Target, the broad specificity phosphatase PhoE from Micromonosporaceae: MIFVRHAMPVLDPAVPPARWHLGDEGRAAARLLRLPRDAYLVASDEPKAVETLRHAVPGAPVHQDPGFAEVHRPAAWQPDHRTLARAYVAGTHVPDGWEPPAAVTARFDAAVDRHRARAGTRLLVVATHGMALTCWLTAHALITADPARFWAGLRFPDLIEIDPADRKAPH

Starting minibinder: MSNNEKISREEFDRLMEQGKKALKEFAEQNGLDVSSLSRQQKLNILKSLMKPQMQKLKAAGITDEDLEKAYDEFLKSLE

Here is the predicted structure of the unmutated complex.
């Protein structure tokens, strides 16, 4: 299966982040993704994730599932948000009001299982977000790098290829 | 009547610092480093965040051309 971090959206302060769309740069970057034409495509329900796959595989159906959403966090501004994100994915700190990592892993697992079943023999491709993906990969021992370093090195967009046979059962 | 009022150097420096802080805070709140943003993204964000301050300068006689130039100088100062 392949996980895709969405391409860079237009960052508009007048629009809630959940409703941001890709601009010209993000659409161009999404078109450079090399994904199989016949893959099963699912995204989180945010436009930037859906549009990343639509531009990567023009004309293909893109399913949506909120189980692939980013880590839920308070809307209020917090100083040093990137430092908090690093600590969160490293498992050293869960800031007040942030979704617990176990809850993120559980909903992400359920969404993976649903869409693996629907994909059948097709390659499953999931468009998602940096922290949620890092938490899920870490919980299944699917990355060998330090989780904070892995998260900080993700690109917009990025491709992470996973062999389903490598997934470990969470305890 | 020509408007010879110009912003002081101190006012300009204050607005520049306010814009840098606002842009940094916005990017960080959305999990981004300012350095990862394109020039056009930084410009669009700044214009949205600093709109009240820029409208105040326009009311004081600063032209749209001068404001565009100020934005260009600001963006060049961000690495």
């Amino acid at each position: 299966m392949i996980f895709v971090r969405h391409a860079m959206p237009v960052l508009d302060p007048a629009v809630p982040p959940a409703r941001w769309h890709l601009g010209d740069e993000g659409r161009a970057a999404a078109r450079l993704l090399r994904l199989p034409r016949d893959a099963y495509l699912v995204a989180s329900d945010e436009p930037k994730a859906v549009e990343t796959l639509r531009h990567a595989v023009p004309g293909a159906p893109v399913h949506q599932d909120p189980g692939f959403a980013e880590v839920h966090r308070p809307a209020a501004w917090q100083p040093d948000h990137r430092t908090l994100a690093r600590a969160y994915v490293a498992g050293t700190h869960v800031p007040d009001g942030w979704e617990p990592p176990a809850a993120v892993t559980a909903r992400f697992d359920a969404a993976v299982d649903r869409h693996r079943a629907r994909a059948g023999t097709r390659l499953l491709v999931v468009a998602t977000h940096g922290m949620a993906l890092t938490c899920w990969l870490t919980a299944h021992a699917l990355i060998t790098a330090d989780p904070a370093r892995f998260w900080a090195g993700l690109r917009f967009p990025d491709l992470i290829e996973i062999d389903p046979a490598d997934r470990k059962a969470p305890h | 009547m020509s408007n010879n009022e110009k912003i002081s150097r101190e006012e300009f420096d204050r607005l520049m610092e306010q814009g840098k802080k606002a842009l940094k805070e916005f990017a960080e709140q959305n999990g981004l480093d300012v350095s990862s943003l394109s020039r056009q993204q930084k410009l669009n964000i700044l214009k949205s965040l600093m709109k009240p301050q820029m409208q105040k300068l326009k009311a004081a006689g600063i032209t749209d051309e001068d404001l565009e130039k100020a934005y260009d100088e600001f963006l060049k100062s961000l690495e």

All structures and binding outcomes here come from prediction, and none has been measured.

Design 1. What does Q41N, in the binder's second helix, do to the starting baseline?

Result: Predicted binding is essentially unchanged, and the edit is not kept. Binder Q41 only grazes target M8, P9, L11 and E25. The shorter asparagine rests against target L11 and hydrogen bonds to the backbone of P9 and L11, but these contacts bring no net advantage.

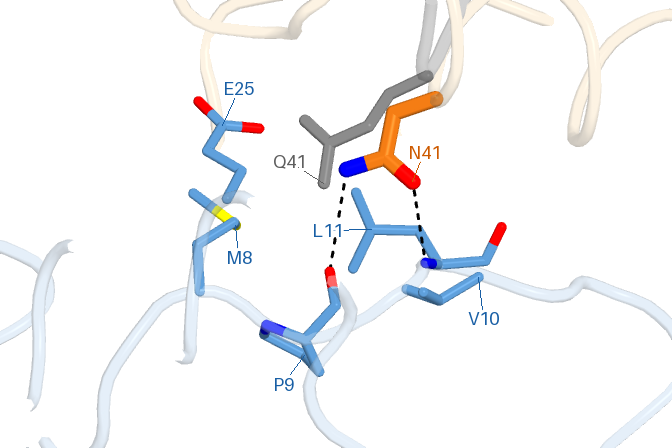
Q41N near target M8, P9, V10, L11 and E25, with the old side chain gray, the new one orange and target residues blue. Each close-up shows one of several predicted models, with close polar atoms joined by dashes; the discussion ignores those that don't recur across predictions.

Design 2. How does L49F, farther along helix 2, compare with the baseline?

Result: It ranks worse. Binder L49 lies against target P13, whereas the phenylalanine variant cannot be placed reliably on the target. Aromatic rings often pair well with proline, but this one may be too bulky for the space.

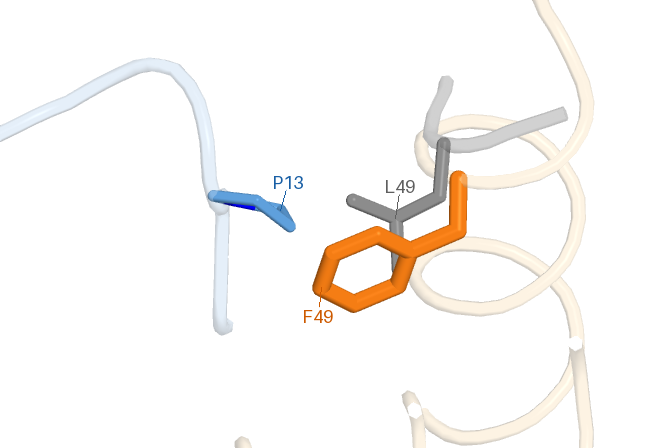
L49F beside target P13.

Design 3. What follows from F26M in the binder's first helix?

Result: Predicted binding is reduced. The ring of binder F26 meets a hydrophobic patch formed by target L11, P13 and W20. With methionine, no dependable complex emerges, perhaps because a flexible chain cannot replace a broad, rigid ring.

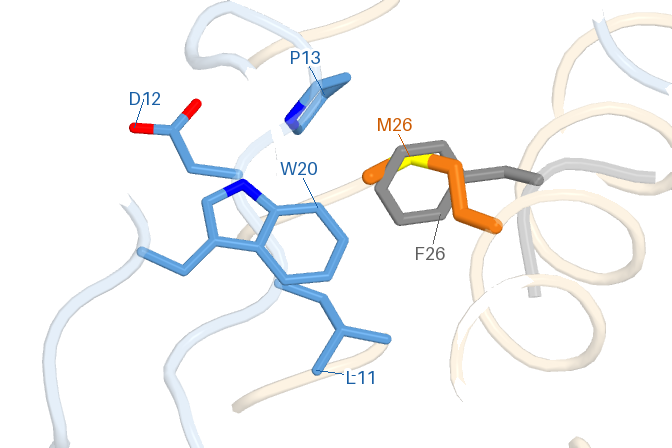
F26M with target L11, D12, P13 and W20.

Design 4. How does Q41Y fare, placing an aromatic side chain in helix 2?

Result: The calculation disfavors it. The glutamine's faint contacts with target M8, P9, L11 and E25 give way to an uncertain binding arrangement. Tyrosine may need more room than this target loop allows.

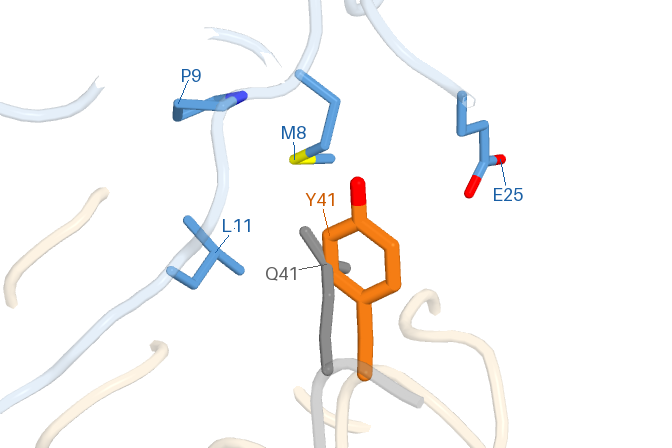
Q41Y near target M8, P9, L11 and E25.

Design 5. What about Q41E, which swaps the same amide for a carboxylate?

Result: The edit is predicted to impair binding, so the starting sequence remains the baseline. Glutamate is about the size of the lightly contacting glutamine, yet the binder's placement becomes unreliable. Losing a hydrogen bond donor, or bringing negative charge near target E25, could be responsible.

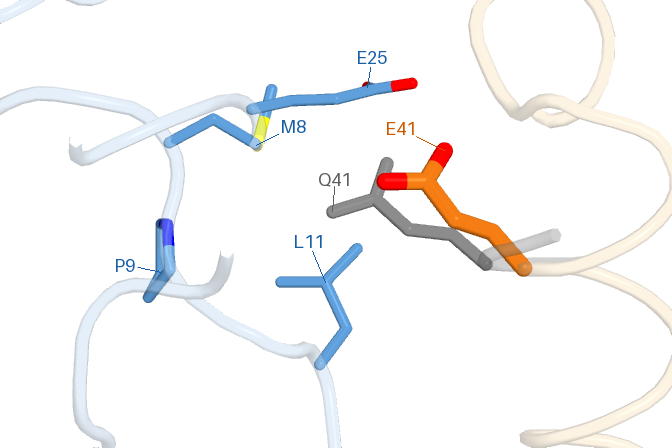
Q41E near target M8, P9, L11 and E25.

Design 6. What happens when Q29S and N30Q in helix 1 are combined with L46I in helix 2?

Result: Predicted binding is improved, and this design becomes the baseline. Binder position 29 still touches target W77, position 30 still touches target W20, and position 46 has no consistent target contact before or after. The new interactions arise at binder Q41, which now leans on target L11 and hydrogen bonds to its backbone. The binder may sit a little differently, but no single edit can take the credit.

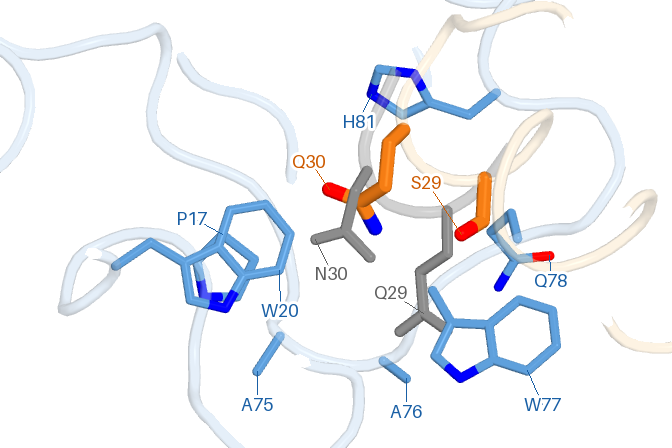
Q29S and N30Q among target P17, W20, A75, A76, W77, Q78 and H81.

Design 7. How does F26M behave on this new baseline?

Result: It ranks far worse. Removing the ring that covers target L11, P13 and W20 again leaves the complex poorly defined. Seeing this in two backgrounds suggests that hydrophobic character alone is insufficient at binder position 26.

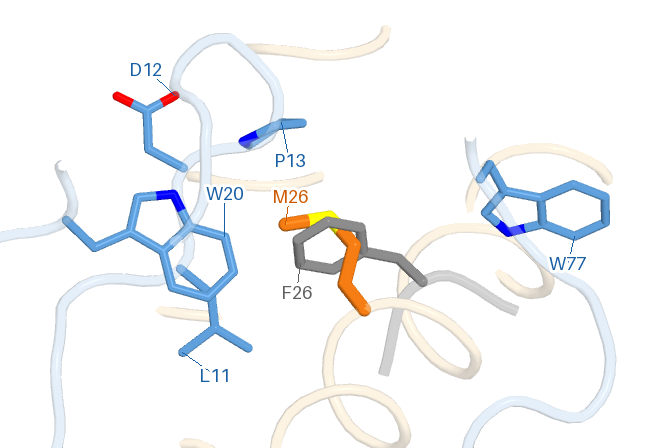
F26M with target L11, D12, P13, W20 and W77.

Design 8. What is the joint effect of Q30R in helix 1, L37Y in the connecting loop and I45L in helix 2?

Result: Predicted binding is greatly reduced. In the baseline, binder Q30 contacts target W20, while binder I45 sits against target L11 and binder L37 just brushes it. The variant has no trustworthy placement. Added charge, added bulk and altered branching arrive together, so this design cannot separate their effects.

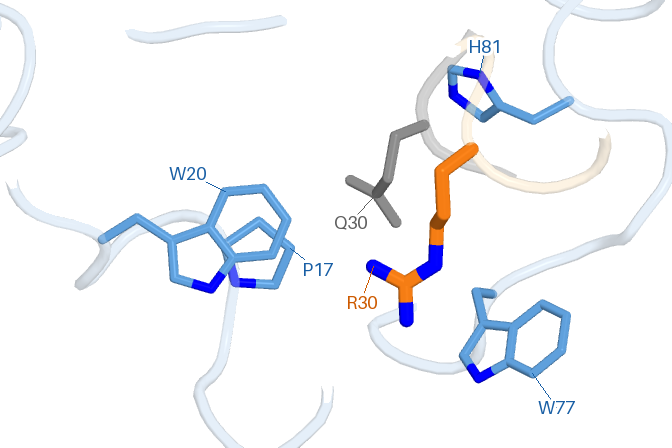
Q30R, with the variant laid onto the baseline's pose, near target P17, W20, W77 and H81.

Design 9. How does the calculation treat S29D in helix 1?

Result: It strongly disfavors the edit. Serine rests on target W77, but aspartate leaves that ring and only skims target Q78 and H81. Binder L32 and Q41 also lose their contacts with target L11, including the hydrogen bond from Q41. A carboxylate is costly to shield from water, which may explain a disturbance that spreads across the interface.

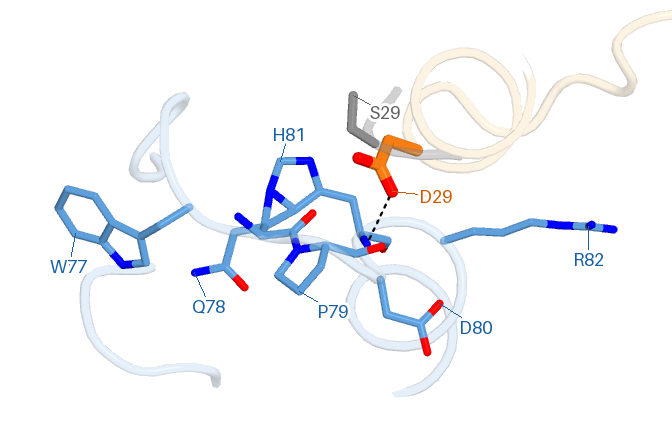
S29D beside the target stretch from W77 to R82.

Design 10. What does S29T do at the same position?

Result: The design ranks worse, and S29 stays. Both side chains touch target W77, so the contacts do not explain the difference. Threonine's beta branching, which generally suits helices poorly, is one possible cause.

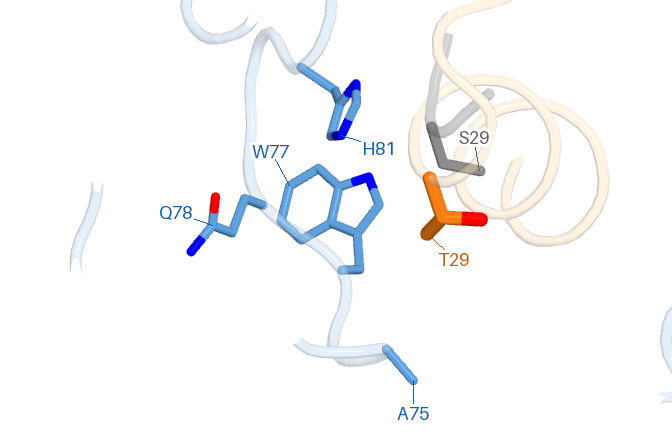
S29T near target A75, W77, Q78 and H81.

Design 11. What comes of N44I, a change from polar to hydrophobic in helix 2?

Result: The edit is predicted to improve binding and joins the baseline. Asparagine has no lasting target contact, whereas isoleucine lies against target V10 and D12, plausibly extending the nonpolar interface along that loop. Binder F26, S29 and I45 also gain contacts with target W77, P79 and P13, respectively. In exchange, binder G31 loses its backbone hydrogen bond to target R82, and binder L32 parts from target L11 and F156.

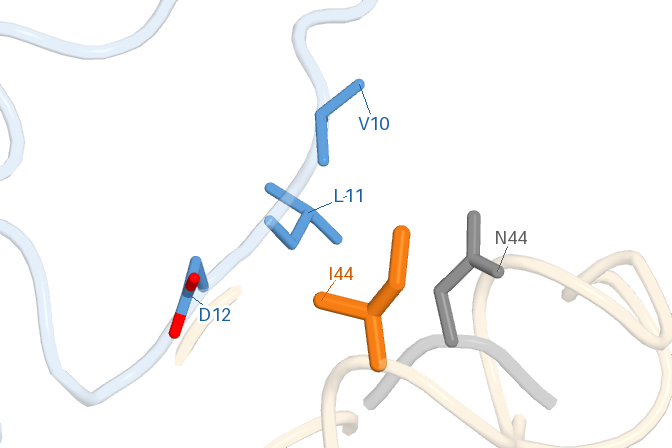
N44I beside target V10, L11 and D12.

Design 12. How does K6P, in a loop near the binder's N terminus, affect the ranking?

Result: It ranks worse than the baseline. Neither lysine nor proline engages the target consistently, although binder S48 loses a hydrogen bond to target D12. Any effect is presumably indirect, and the contacts do not reveal its route.

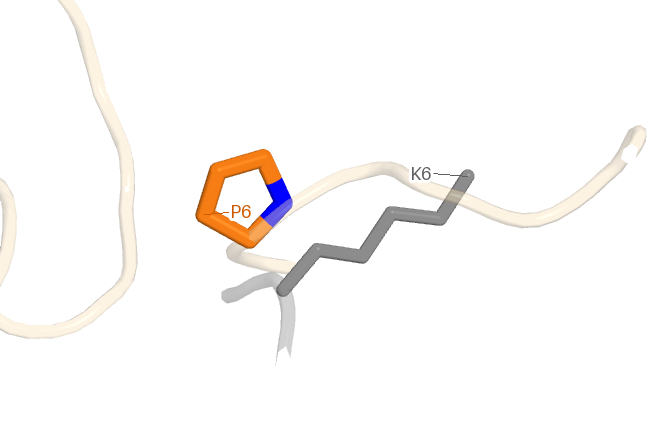
K6P, with no target residue close enough to be drawn.

Design 13. What is the effect of F26L in helix 1?

Result: Predicted binding is sharply reduced. Leucine reaches the same target residues as phenylalanine: L11, P13, W20 and W77. Elsewhere, binder E28, S29 and L32 gain contacts with target R82, H81 and F156, respectively, but binder S29 leaves target P79, binder I44 leaves target D12, and binder S48 loses its hydrogen bond to the target A14 backbone. The smaller side chain may fill the site less completely and shift its neighbors.

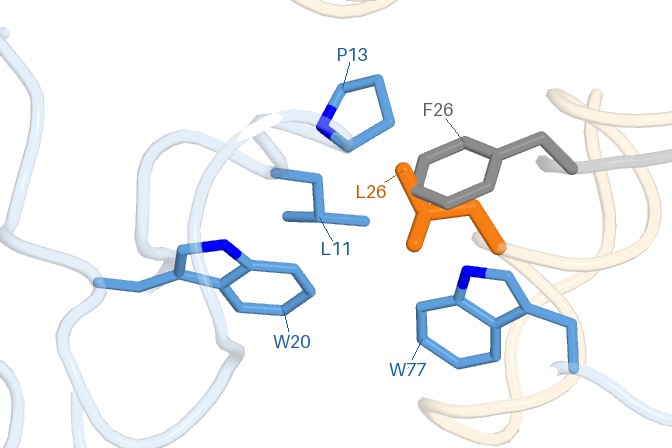
F26L among target L11, P13, W20 and W77.

Design 14. How does Q41N behave on the present baseline?

Result: The calculation favors it, and it is carried forward. Glutamine touches target V10 and L11 and hydrogen bonds to the L11 backbone. Asparagine gives up V10, keeps both L11 interactions and adds a bond to the target P9 backbone. Hydrogen bonds also form from binder G31 to target R82 and binder S38 to target E25, and binder L32 regains target F156. Meanwhile, binder S29 loses target P79, and binder S48 loses its bonds to target D12 and A14. Asparagine makes the same direct contacts in design 1 without benefit, so its value appears to depend on the surrounding sequence.

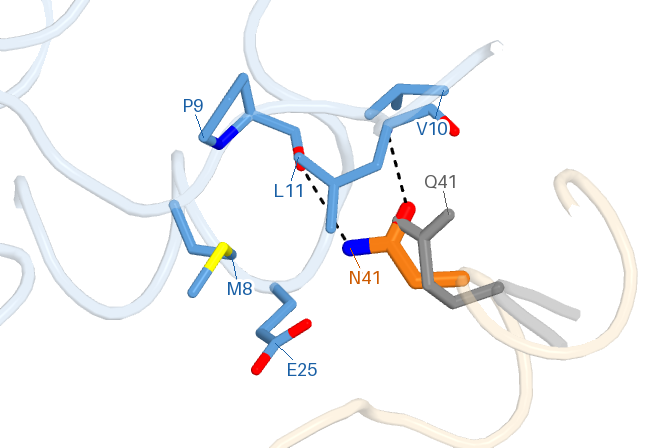
Q41N near target M8, P9, V10, L11 and E25.

Design 15. What happens when E28K reverses a charge in helix 1?

Result: The design ranks better and becomes the baseline. Glutamate makes only glancing contact with target H81 and R82, and lysine only with R82. Around it, binder S29 regains target P79 and forms a backbone-to-backbone hydrogen bond with target R82, while binder Q40 bonds to the target D24 backbone. Binder Q30, G31 and L32 lose their links to target W20, R82 and F156, respectively. The gain may reflect this rearrangement, since the lysine's own contact does not explain it.

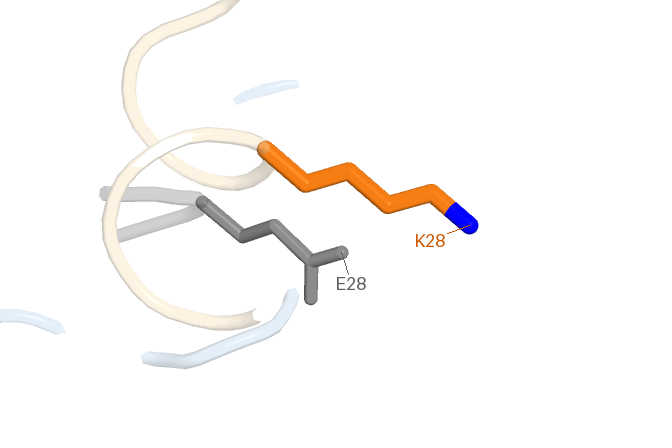
E28K, with no target residue close enough to be drawn.

Design 16. How does I45L in helix 2 fare on its own?

Result: It is predicted to impair binding severely. Binder I45 fits against target L11 and P13, while the leucine variant finds no convincing position on the target. The two residues are isomers, so shape probably matters here. This edit may also account for some of the loss in design 8, although the background differs.

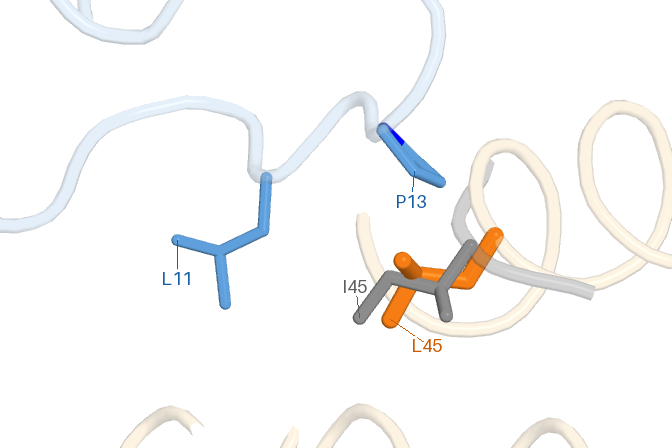
I45L beside target L11 and P13.

Design 17. What does F26Y do by adding a hydroxyl to the ring in helix 1?

Result: The design ranks far worse, and F26 stays. Tyrosine keeps the contacts with target L11, P13 and W77 and even adds a hydrogen bond to the L11 backbone. However, binder E25 loses target W77 and P79, and binder L49 loses target W77. Accommodating the hydroxyl may displace the binder from that loop, costing more than the new bond returns.

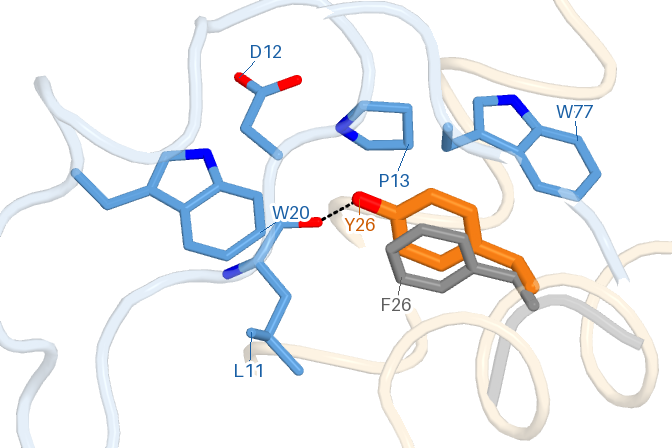
F26Y with target L11, D12, P13, W20 and W77.

The best design overall is design 15, which carries E28K, Q29S, N30Q, Q41N, N44I and L46I. It ranks far better than the start, and its interface is predicted with confidence.

Final sequence: MSNNEKISREEFDRLMEQGKKALKEFAKSQGLDVSSLSRQNKLIIIKSLMKPQMQKLKAAGITDEDLEKAYDEFLKSLE

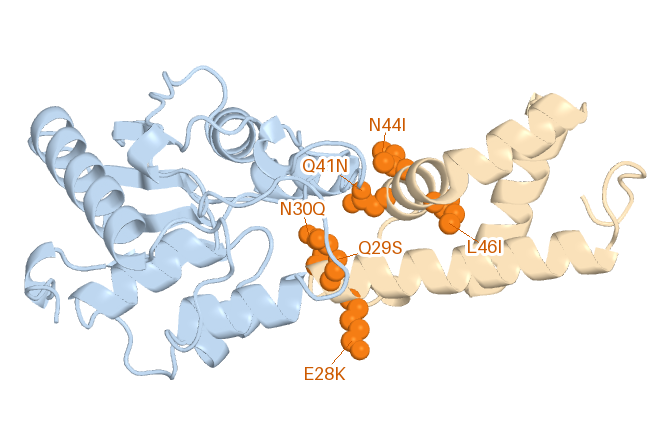
The whole final complex, with the target pale blue, the binder pale orange and side chains that differ from the start as orange spheres.

The predictions favor a binder that spans two target loops, M8 to A14 and W77 to P79, with closely fitted hydrophobic side chains. Binder position 26 bridges them and prefers phenylalanine to methionine, leucine or tyrosine. In helix 2, the favored residues are isoleucine at 44 against target V10 and D12, isoleucine at 45 against target L11 and P13, and leucine at 49 against target P13 and W77.

Small, neutral polar residues are favored around this core. Serine at binder position 29 sits by target W77 and P79, and asparagine at 41 bonds to the target P9 and L11 backbone, with an advantage seen only after other edits are in place. Lysine at 28 is preferred to glutamate, probably for indirect reasons. The modelled interface also uses binder E25 against target W77 and P79, binder L32 against target M8, and hydrogen bonds from binder Q40 to target D24 and binder S48 to target D12 and A14, though no edit tests these positions.

The calculations argue against acidic residues at binder positions 29 and 41, threonine at 29, tyrosine at 41, phenylalanine at 49, leucine at 45 and proline at 6. Above all, they favor preserving the shape of the hydrophobic core, where even a conservative swap, or one that adds a hydrogen bond, can greatly reduce predicted binding.